# A nanobody against a Lactobacillus helix-turn-helix protein

The starting design was a 120-residue nanobody that sat across helices and adjoining loops of its target, a helix-turn-helix domain-containing protein from Lactobacillus. All structures and binding outcomes here were computed rather than measured.

Target: MIYGDINYLFLDHMYKHFILPLIMYDKKHNSHLVQTLSMFFSNNFSYTQTSKLLFIHINTLRARLKKIEELINVDFKNTDSLMNLYIAMRAFQSEKLINKN

Starting nanobody: QVQLQESGGGLVQAGGSLRLSCAASGSTSGLISMGWYRQAPGKEREQVAGITSGDGPAYADSVKGRFTISRDNDTVYLQMNSLKPEDTAVYYCAAYIRDSRNPSIVYEYWGQGTQVTVSS

Here is the predicted structure of the unmutated complex.
Amino acid sequence: MIYGDINYLFLDHMYKHFILPLIMYDKKHNSHLVQTLSMFFSNNFSYTQTSKLLFIHINTLRARLKKIEELINVDFKNTDSLMNLYIAMRAFQSEKLINKN
Amino acid sequence: QVQLQESGGGLVQAGGSLRLSCAASGSTSGLISMGWYRQAPGKEREQVAGITSGDGPAYADSVKGRFTISRDNDTVYLQMNSLKPEDTAVYYCAAYIRDSRNPSIVYEYWGQGTQVTVSS
């Protein structure tokens, strides 16, 4: 067994652990958790800015973010968890952009 | 500089329909989202509906199932069906545009507003 691609395996595991459950939930419930998380990260974790750009009330945003934390068992106040989730989201977005070519 | 041109407001009886449009012109290359807010007399401005690039529309609970937002390039449309007297308000188009050089900067643009009046 060759372990030379640990970074690829790590990113794939992060996607399946953090992002895929949100995609599945969104499809089942016709919700927008992946969009919400992506916008939140892209706007410097600002609740105010994110709610504006998504055209939702800030209380709706807070509820969505809490649902995300519950679904993937993360705490947005924990720096290591937040960093891992951010890396997973950025990897997902890069793959999405490449595949859209 | 971006300008928003709204149209389509007016007077309609309860149960009727109106279609609002908002065309964005100028430097629109960083457009993140466009949508509608409304403000009734004596009330705070509230979010109605919006479309964000790469994802689908969002709606306030009070208009879900009755209003449909759509986007064609830099123009958004709000189809308002089954209108109620409580939908009476000035409707404002808003657009959010990310700066091309500094992604941390987002510019906010507003239309002049268009009156929607729903008589009982």
């Amino acid at each position: 067994m060759i372990y030379g691609d640990i970074n690829y395996l790590f990113l794939d595991h992060m996607y399946k652990h953090f992002i895929l459950p949100l995609i599945m939930y969104d499809k089942k419930h016709n919700s927008h958790l992946v969009q919400t998380l992506s916008m939140f990260f892209s706007n410097n974790f600002s609740y105010t800015q994110t709610s504006k750009l998504l055209f939702i009330h800030i209380n709706t945003l807070r509820a969505r973010l809490k649902k995300i934390e519950e679904l993937i068992n993360v705490d947005f106040k924990n720096t290591d968890s937040l960093m891992n989730l951010y890396i997973a989201m950025r990897a997902f977005q890069s793959e999405k952009l490449i595949n859209k070519n | 500089q971006v300008q928003l041109q709204e149209s389509g407001g007016g007077l309609v009886q309860a149960g009727g329909s109106l279609r609002l449009s908002c065309a964005a012109s100028g430097s629109t290359s960083g457009l993140i989202s466009m949508g509608w807010y409304r403000q009734a007399p004596g009330k705070e401005r509230e979010q109605v509906a919006g479309i964000t690039s790469g994802d689908g529309p969002a709606y306030a609970d009070s208009v879900k199932g009755r209003f449909t937002i759509s986007r064609d390039n830099d123009t958004v449309y709000l189809q308002m069906n089954s209108l109620k007297p409580e939908d009476t308000a000035v409707y404002y188009c808003a657009a959010y545009i990310r700066d091309s050089r500094n992604p941390s900067i987002v510019y906010e643009y507003w239309g002049q507003g268009t009156q929607v009046t729903v008589s009982s």

Numbering runs sequentially along each chain, without an antibody scheme. The nanobody's Ser33, Tyr37, Gln47 and Tyr96 gathered around the target's Phe55, while its Ile32 lay against Met39 and Leu53. From CDR3, Arg98 hydrogen-bonded to the target's Asn43 and Glu108 formed a salt bridge with Lys52.

Each round changed nanobody residues in the incumbent, the best design so far. The residues they touched were the target's.

## Around the target's Leu53 and Phe55

Round 1 changed glycine 50 to proline, proline 57 to isoleucine and tyrosine 96 to phenylalanine. In CDR2, Gly50 had grazed Phe55 and Pro57 had grazed His32, while Tyr96 rested on Lys52, Leu53 and Phe55. Predicted binding worsened sharply. No reliable pose emerged, but proline's rigid backbone may have been a poor substitute for glycine.

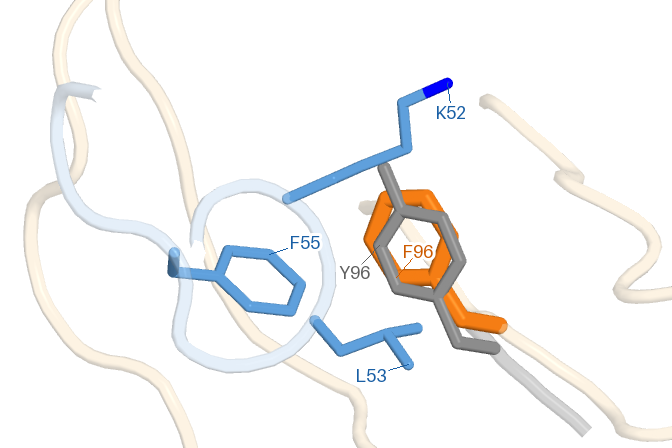
Tyrosine 96 to phenylalanine, with the old side chain gray, the new one orange and the target's Lys52, Leu53 and Phe55 blue. Only one of the repeated predictions is pictured each time, with dashes for its possible hydrogen bonds; the description keeps to bonds found in a majority of the models.

Round 2 took serine 33 to leucine, glycine 50 to methionine and alanine 94 to isoleucine. All had touched Phe55, and Ser33, in CDR1, also hydrogen-bonded to Leu53's backbone. With these in place, modelled engagement was far worse than the incumbent's. The pose was uncertain, though larger side chains could have crowded Phe55.

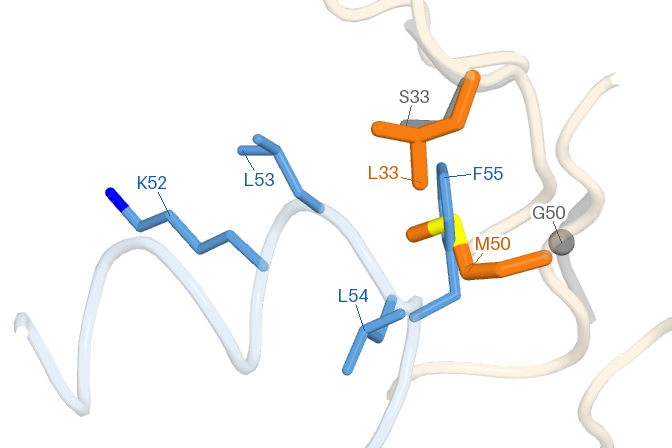
Serine 33 to leucine and glycine 50 to methionine, overlaid on the earlier pose by the target's Leu53 and Phe55.

Round 3 made glycine 54 to leucine, aspartate 55 to serine and tyrosine 96 to leucine. Gly54 had no steady partner, Asp55 leaned on Gln35, and Tyr96 covered Lys52, Leu53 and Phe55. Predicted affinity fell steeply, without a dependable pose. Leucine perhaps could not replace tyrosine's broad, flat face.

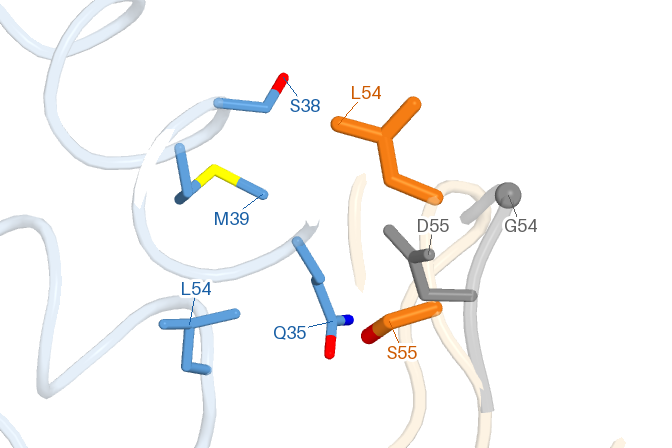
Aspartate 55 to serine and glycine 54 to leucine, overlaid on the earlier pose near the target's Gln35 and Met39.

Round 4 examined isoleucine 32 to valine, glycine 35 to phenylalanine and alanine 94 to tryptophan. Ile32 had lain on Met39 and Leu53, and the others skimmed Phe55. Computed binding was greatly diminished. New contacts were unreadable, but there may have been no room for aromatic rings beside Phe55.

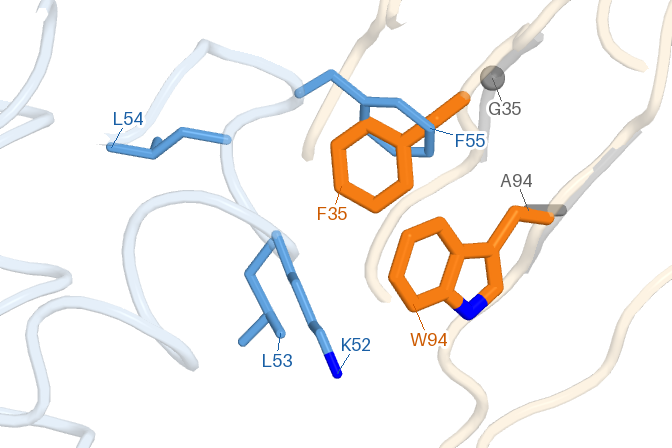
Glycine 35 to phenylalanine and alanine 94 to tryptophan, overlaid on the earlier pose by the target's Phe55.

Round 5 combined glycine 35 to glutamate, glycine 50 to leucine and tyrosine 96 to leucine. Both glycines had brushed Phe55, which Tyr96 pressed against. The prediction placed this far below the incumbent, with no settled pose. Burying a charge against a nonpolar ring could have been costly.

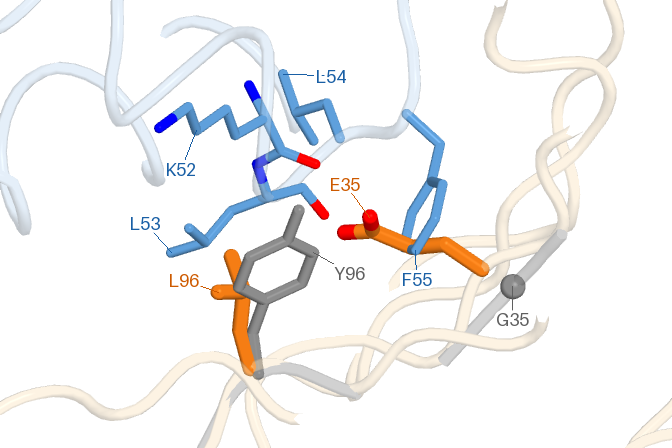
Tyrosine 96 to leucine and glycine 35 to glutamate, overlaid on the earlier pose by the target's Leu53 and Phe55.

## The target's Met39 and its polar neighbors

Round 6 changed isoleucine 32 to glutamate, glycine 54 to glutamine and glutamate 108 to threonine. Ile32 had covered Met39 and Leu53, Gly54 lacked a regular contact, and Glu108 paired with Lys52. The set was a predicted downgrade. The pose was unclear, but glutamate suits greasy surfaces poorly, and threonine cannot form a salt bridge.

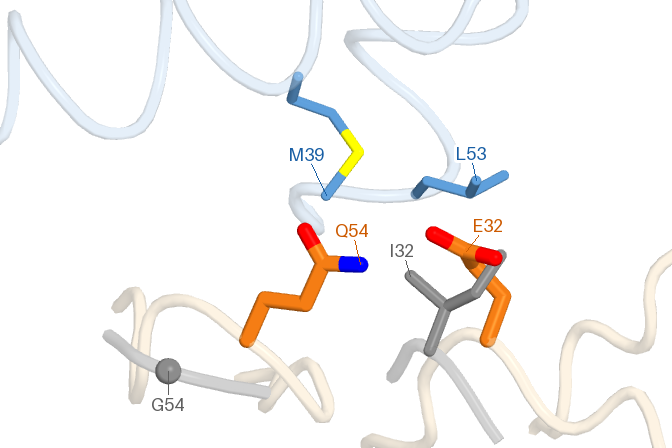
Isoleucine 32 to glutamate and glycine 54 to glutamine, with the target's Met39 and Leu53.

Round 7 tried isoleucine 32 to phenylalanine, tyrosine 96 to aspartate and arginine 98 to glutamine. Ile32 and Tyr96 had shared Leu53, and Arg98 reached Asn43. Modelled binding deteriorated badly, leaving no trustworthy pose. Aspartate probably offered little to the nonpolar patch that tyrosine had covered.

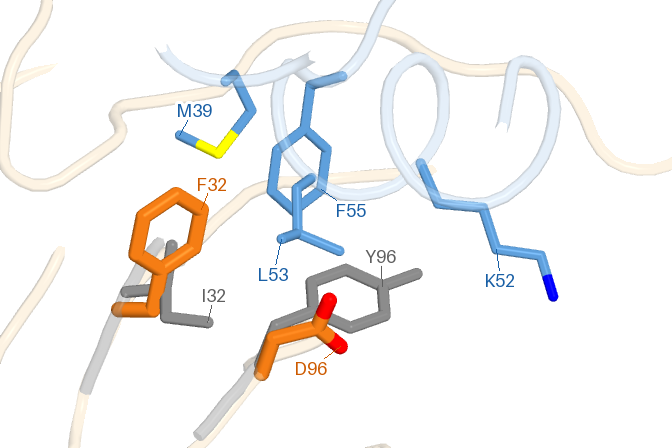
Tyrosine 96 to aspartate and isoleucine 32 to phenylalanine, overlaid on the earlier pose by the target's Met39, Leu53 and Phe55.

Round 8 brought isoleucine 32 to leucine, glycine 50 to aspartate and arginine 98 to alanine. These had touched Met39 and Leu53, Phe55, and Asn43, respectively. The target was predicted to be engaged much less well. Placement was doubtful, though a charge beside Phe55 or the missing hydrogen-bond donor could have contributed.

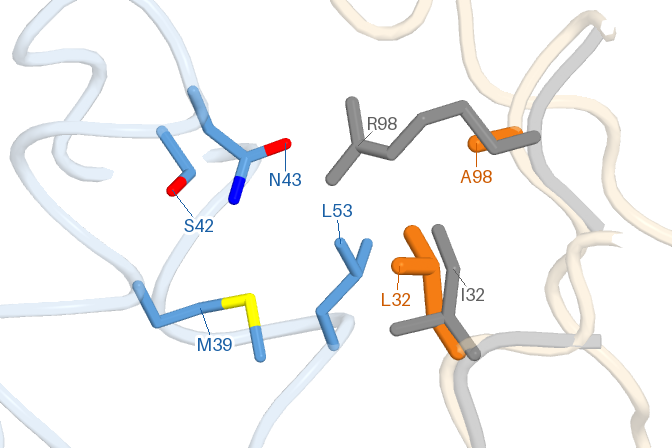
Isoleucine 32 to leucine and arginine 98 to alanine, overlaid on the earlier pose by the target's Met39, Asn43 and Leu53.

## CDR2 and the surrounding loops

Round 9 made glycine 50 to leucine, aspartate 55 to asparagine and alanine 94 to tryptophan. Asp55 had rested on Gln35, while the others lightly met Phe55. Expected affinity dropped a long way. With no firm pose, crowding at Phe55 was again a plausible cause.

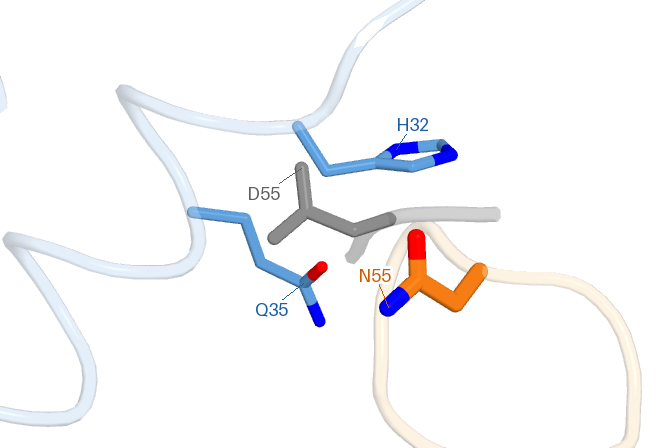
Aspartate 55 to asparagine, with the target's His32 and Gln35.

Round 10 examined threonine 52 to methionine, aspartate 55 to tyrosine and tyrosine 96 to tryptophan. Thr52 had hydrogen-bonded to Leu53's backbone, Asp55 met Gln35, and Tyr96 spanned Lys52, Leu53 and Phe55. Predicted binding was heavily reduced and the pose unresolved. Losing threonine's hydroxyl while adding bulk may have spoiled the fit.

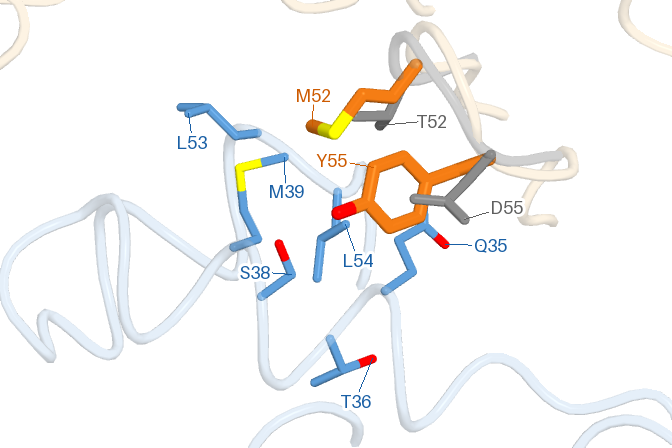
Threonine 52 to methionine and aspartate 55 to tyrosine, overlaid on the earlier pose by the target's Gln35 and Leu53.

Round 11 combined methionine 34 to arginine, serine 104 to asparagine and tyrosine 107 to aspartate. Met34 had just reached Phe55, and the two CDR3 residues had no steady partners. The prediction placed this above the incumbent, and all three changes were carried forward. Arg34 still only grazed Phe55, and Asn104 and Asp107 gained no steady partners, so their contacts did not explain the gain.

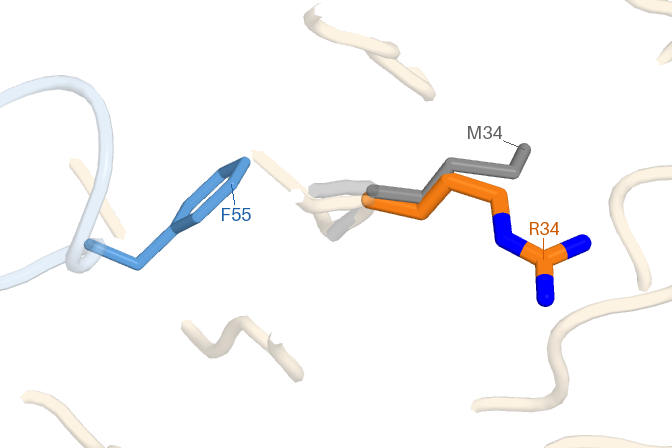
Methionine 34 to arginine, with the target's Phe55.

Round 12 took serine 33 to aspartate, arginine 34 to tyrosine and proline 57 to aspartate. Ser33 had bonded to Leu53's backbone and touched Phe55, Arg34 skimmed Phe55, and Pro57 skimmed His32. This was a large predicted downgrade, with no convincing pose. Aspartate, normally unable to donate a side-chain hydrogen bond, may have been a poor stand-in for serine.

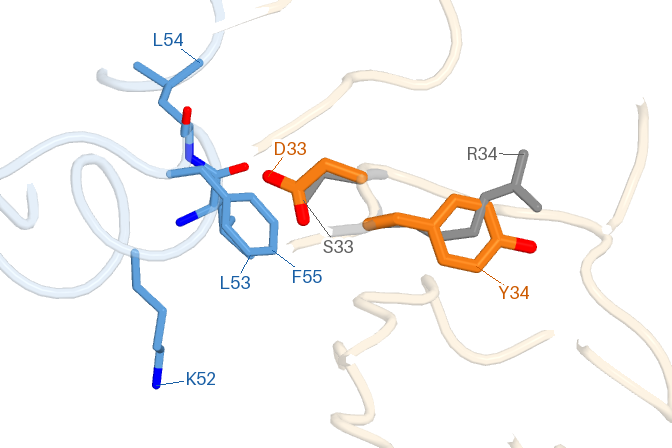
Serine 33 to aspartate and arginine 34 to tyrosine, overlaid on the earlier pose by the target's Leu53 and Phe55.

Round 13 changed glycine 50 to tyrosine, aspartate 55 to glutamate and tyrosine 96 to phenylalanine. Gly50 and Tyr96 had flanked Phe55, and the incumbent's Asp55 hydrogen-bonded to His32 while leaning on it and Gln35. Computed binding worsened greatly. The pose was unreliable, but a ring at position 50 may not have fitted.

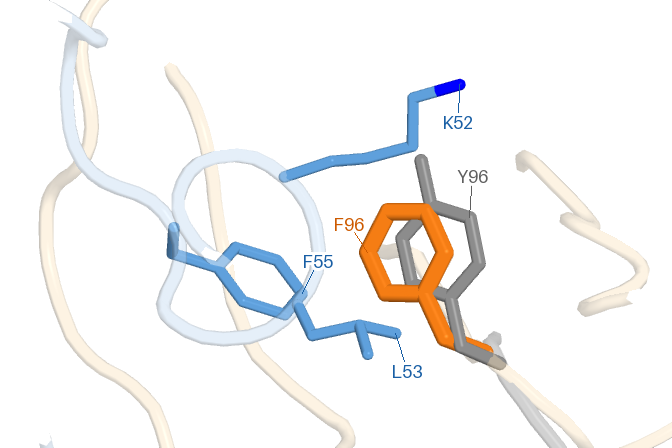
Tyrosine 96 to phenylalanine, with the target's Lys52, Leu53 and Phe55.

Round 14 tried aspartate 55 to glycine, glycine 56 to isoleucine and proline 57 to threonine. Asp55 had held His32 and Gln35, while Gly56 and Pro57 only brushed His32. With these in place, modelled engagement was better than the incumbent's, and the set was kept. The nanobody's new Ile56 lay against His32 and Gln35, while Gly55 and Thr57 made no steady contact. Nonpolar packing may have outweighed the lost hydrogen bond, with glycine letting the loop adjust, though no change was tested alone.

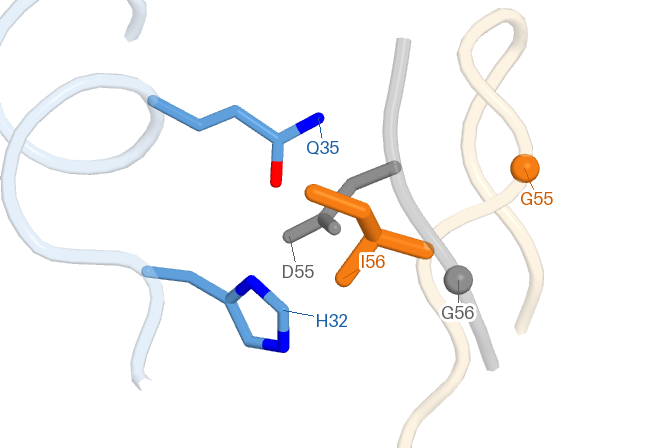
Aspartate 55 to glycine and glycine 56 to isoleucine by the target's His32 and Gln35, with the old nanobody overlaid on the new pose.

Round 15 made isoleucine 32 to alanine, glycine 50 to asparagine and isoleucine 56 to serine. Ile32 had covered Met39 and Leu53, Gly50 grazed Phe55, and Ile56 covered His32 and Gln35. Predicted affinity plunged, and no clear pose remained. Shrinking both isoleucines probably removed useful packing.

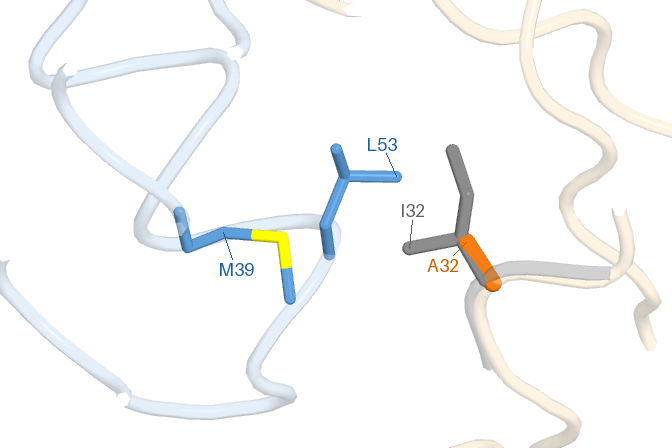
Isoleucine 32 to alanine, overlaid on the earlier pose by the target's Met39 and Leu53.

Round 16 examined serine 33 to glycine, alanine 58 to tyrosine and tyrosine 96 to isoleucine. All had pressed on Phe55, and Ser33 and Tyr96 also met Leu53. Modelled binding was much diminished. Contacts could not be assigned, but reshaping several walls of the pocket around Phe55 may have undone it.

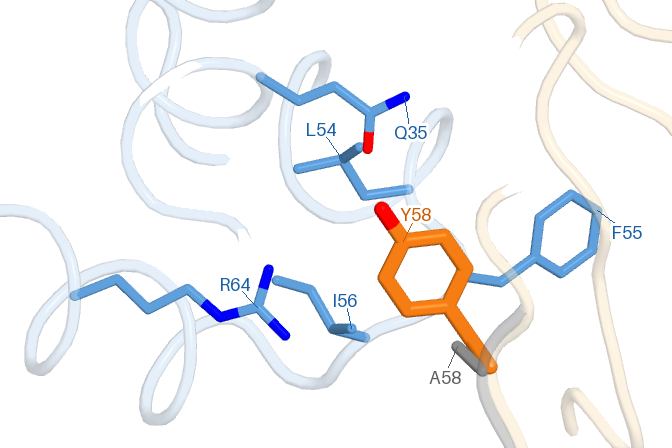
Alanine 58 to tyrosine, overlaid on the earlier pose near the target's Gln35, Phe55 and Arg64.

Round 17 combined glycine 50 to valine, isoleucine 56 to leucine and arginine 98 to tyrosine. Gly50 had brushed Phe55, Ile56 lay on His32 and Gln35, and Arg98 bonded to Asn43. The prediction put this far below the incumbent, without a secure pose. Like every other replacement for Gly50, valine may have taken up space that Phe55 needed.

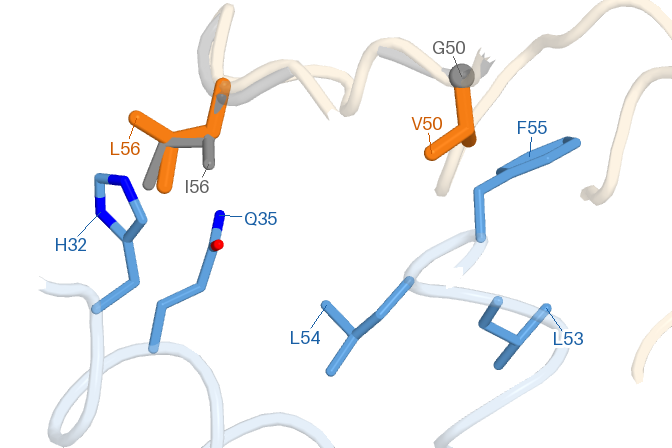
Isoleucine 56 to leucine and glycine 50 to valine, overlaid on the earlier pose by the target's His32, Gln35 and Phe55.

## The whole interface

The best design came from round 14 and included round 11's changes. It was predicted to bind far better than the start, with moderate confidence in the interface.

Final nanobody: QVQLQESGGGLVQAGGSLRLSCAASGSTSGLISRGWYRQAPGKEREQVAGITSGGITAYADSVKGRFTISRDNDTVYLQMNSLKPEDTAVYYCAAYIRDSRNPNIVDEYWGQGTQVTVSS

Its Thr52 now hydrogen-bonded to the target's Gln35, and its Val106 rested on Leu53. Its Gln47 still touched Phe55 but had lost its starting hydrogen bonds to the backbone of the target's Ile56 and His57.

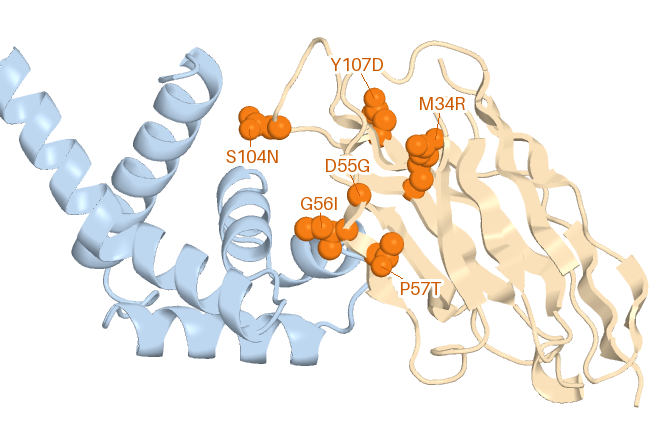
The final complex, with the target pale blue, the nanobody pale orange and side chains that differ from the start as orange spheres.

Because changes always came in groups, single-position preferences remained inferences. The predictions favored enclosing the target's Leu53 and Phe55 with an aromatic Tyr96, a branched nonpolar Ile32, a small hydrogen-bonding Ser33 and a compact Ala58, backed by framework Tyr37 and Gln47. At the edges, they favored nonpolar Ile56 against the target's His32 and Gln35, a hydrogen-bond donor such as Arg98 for Asn43, and an acid such as Glu108 for Lys52. They argued against adding bulk at the nanobody's Gly35, Gly50 and Ala94, and against placing acidic side chains on the target's nonpolar patch of Met39, Leu53 and Phe55.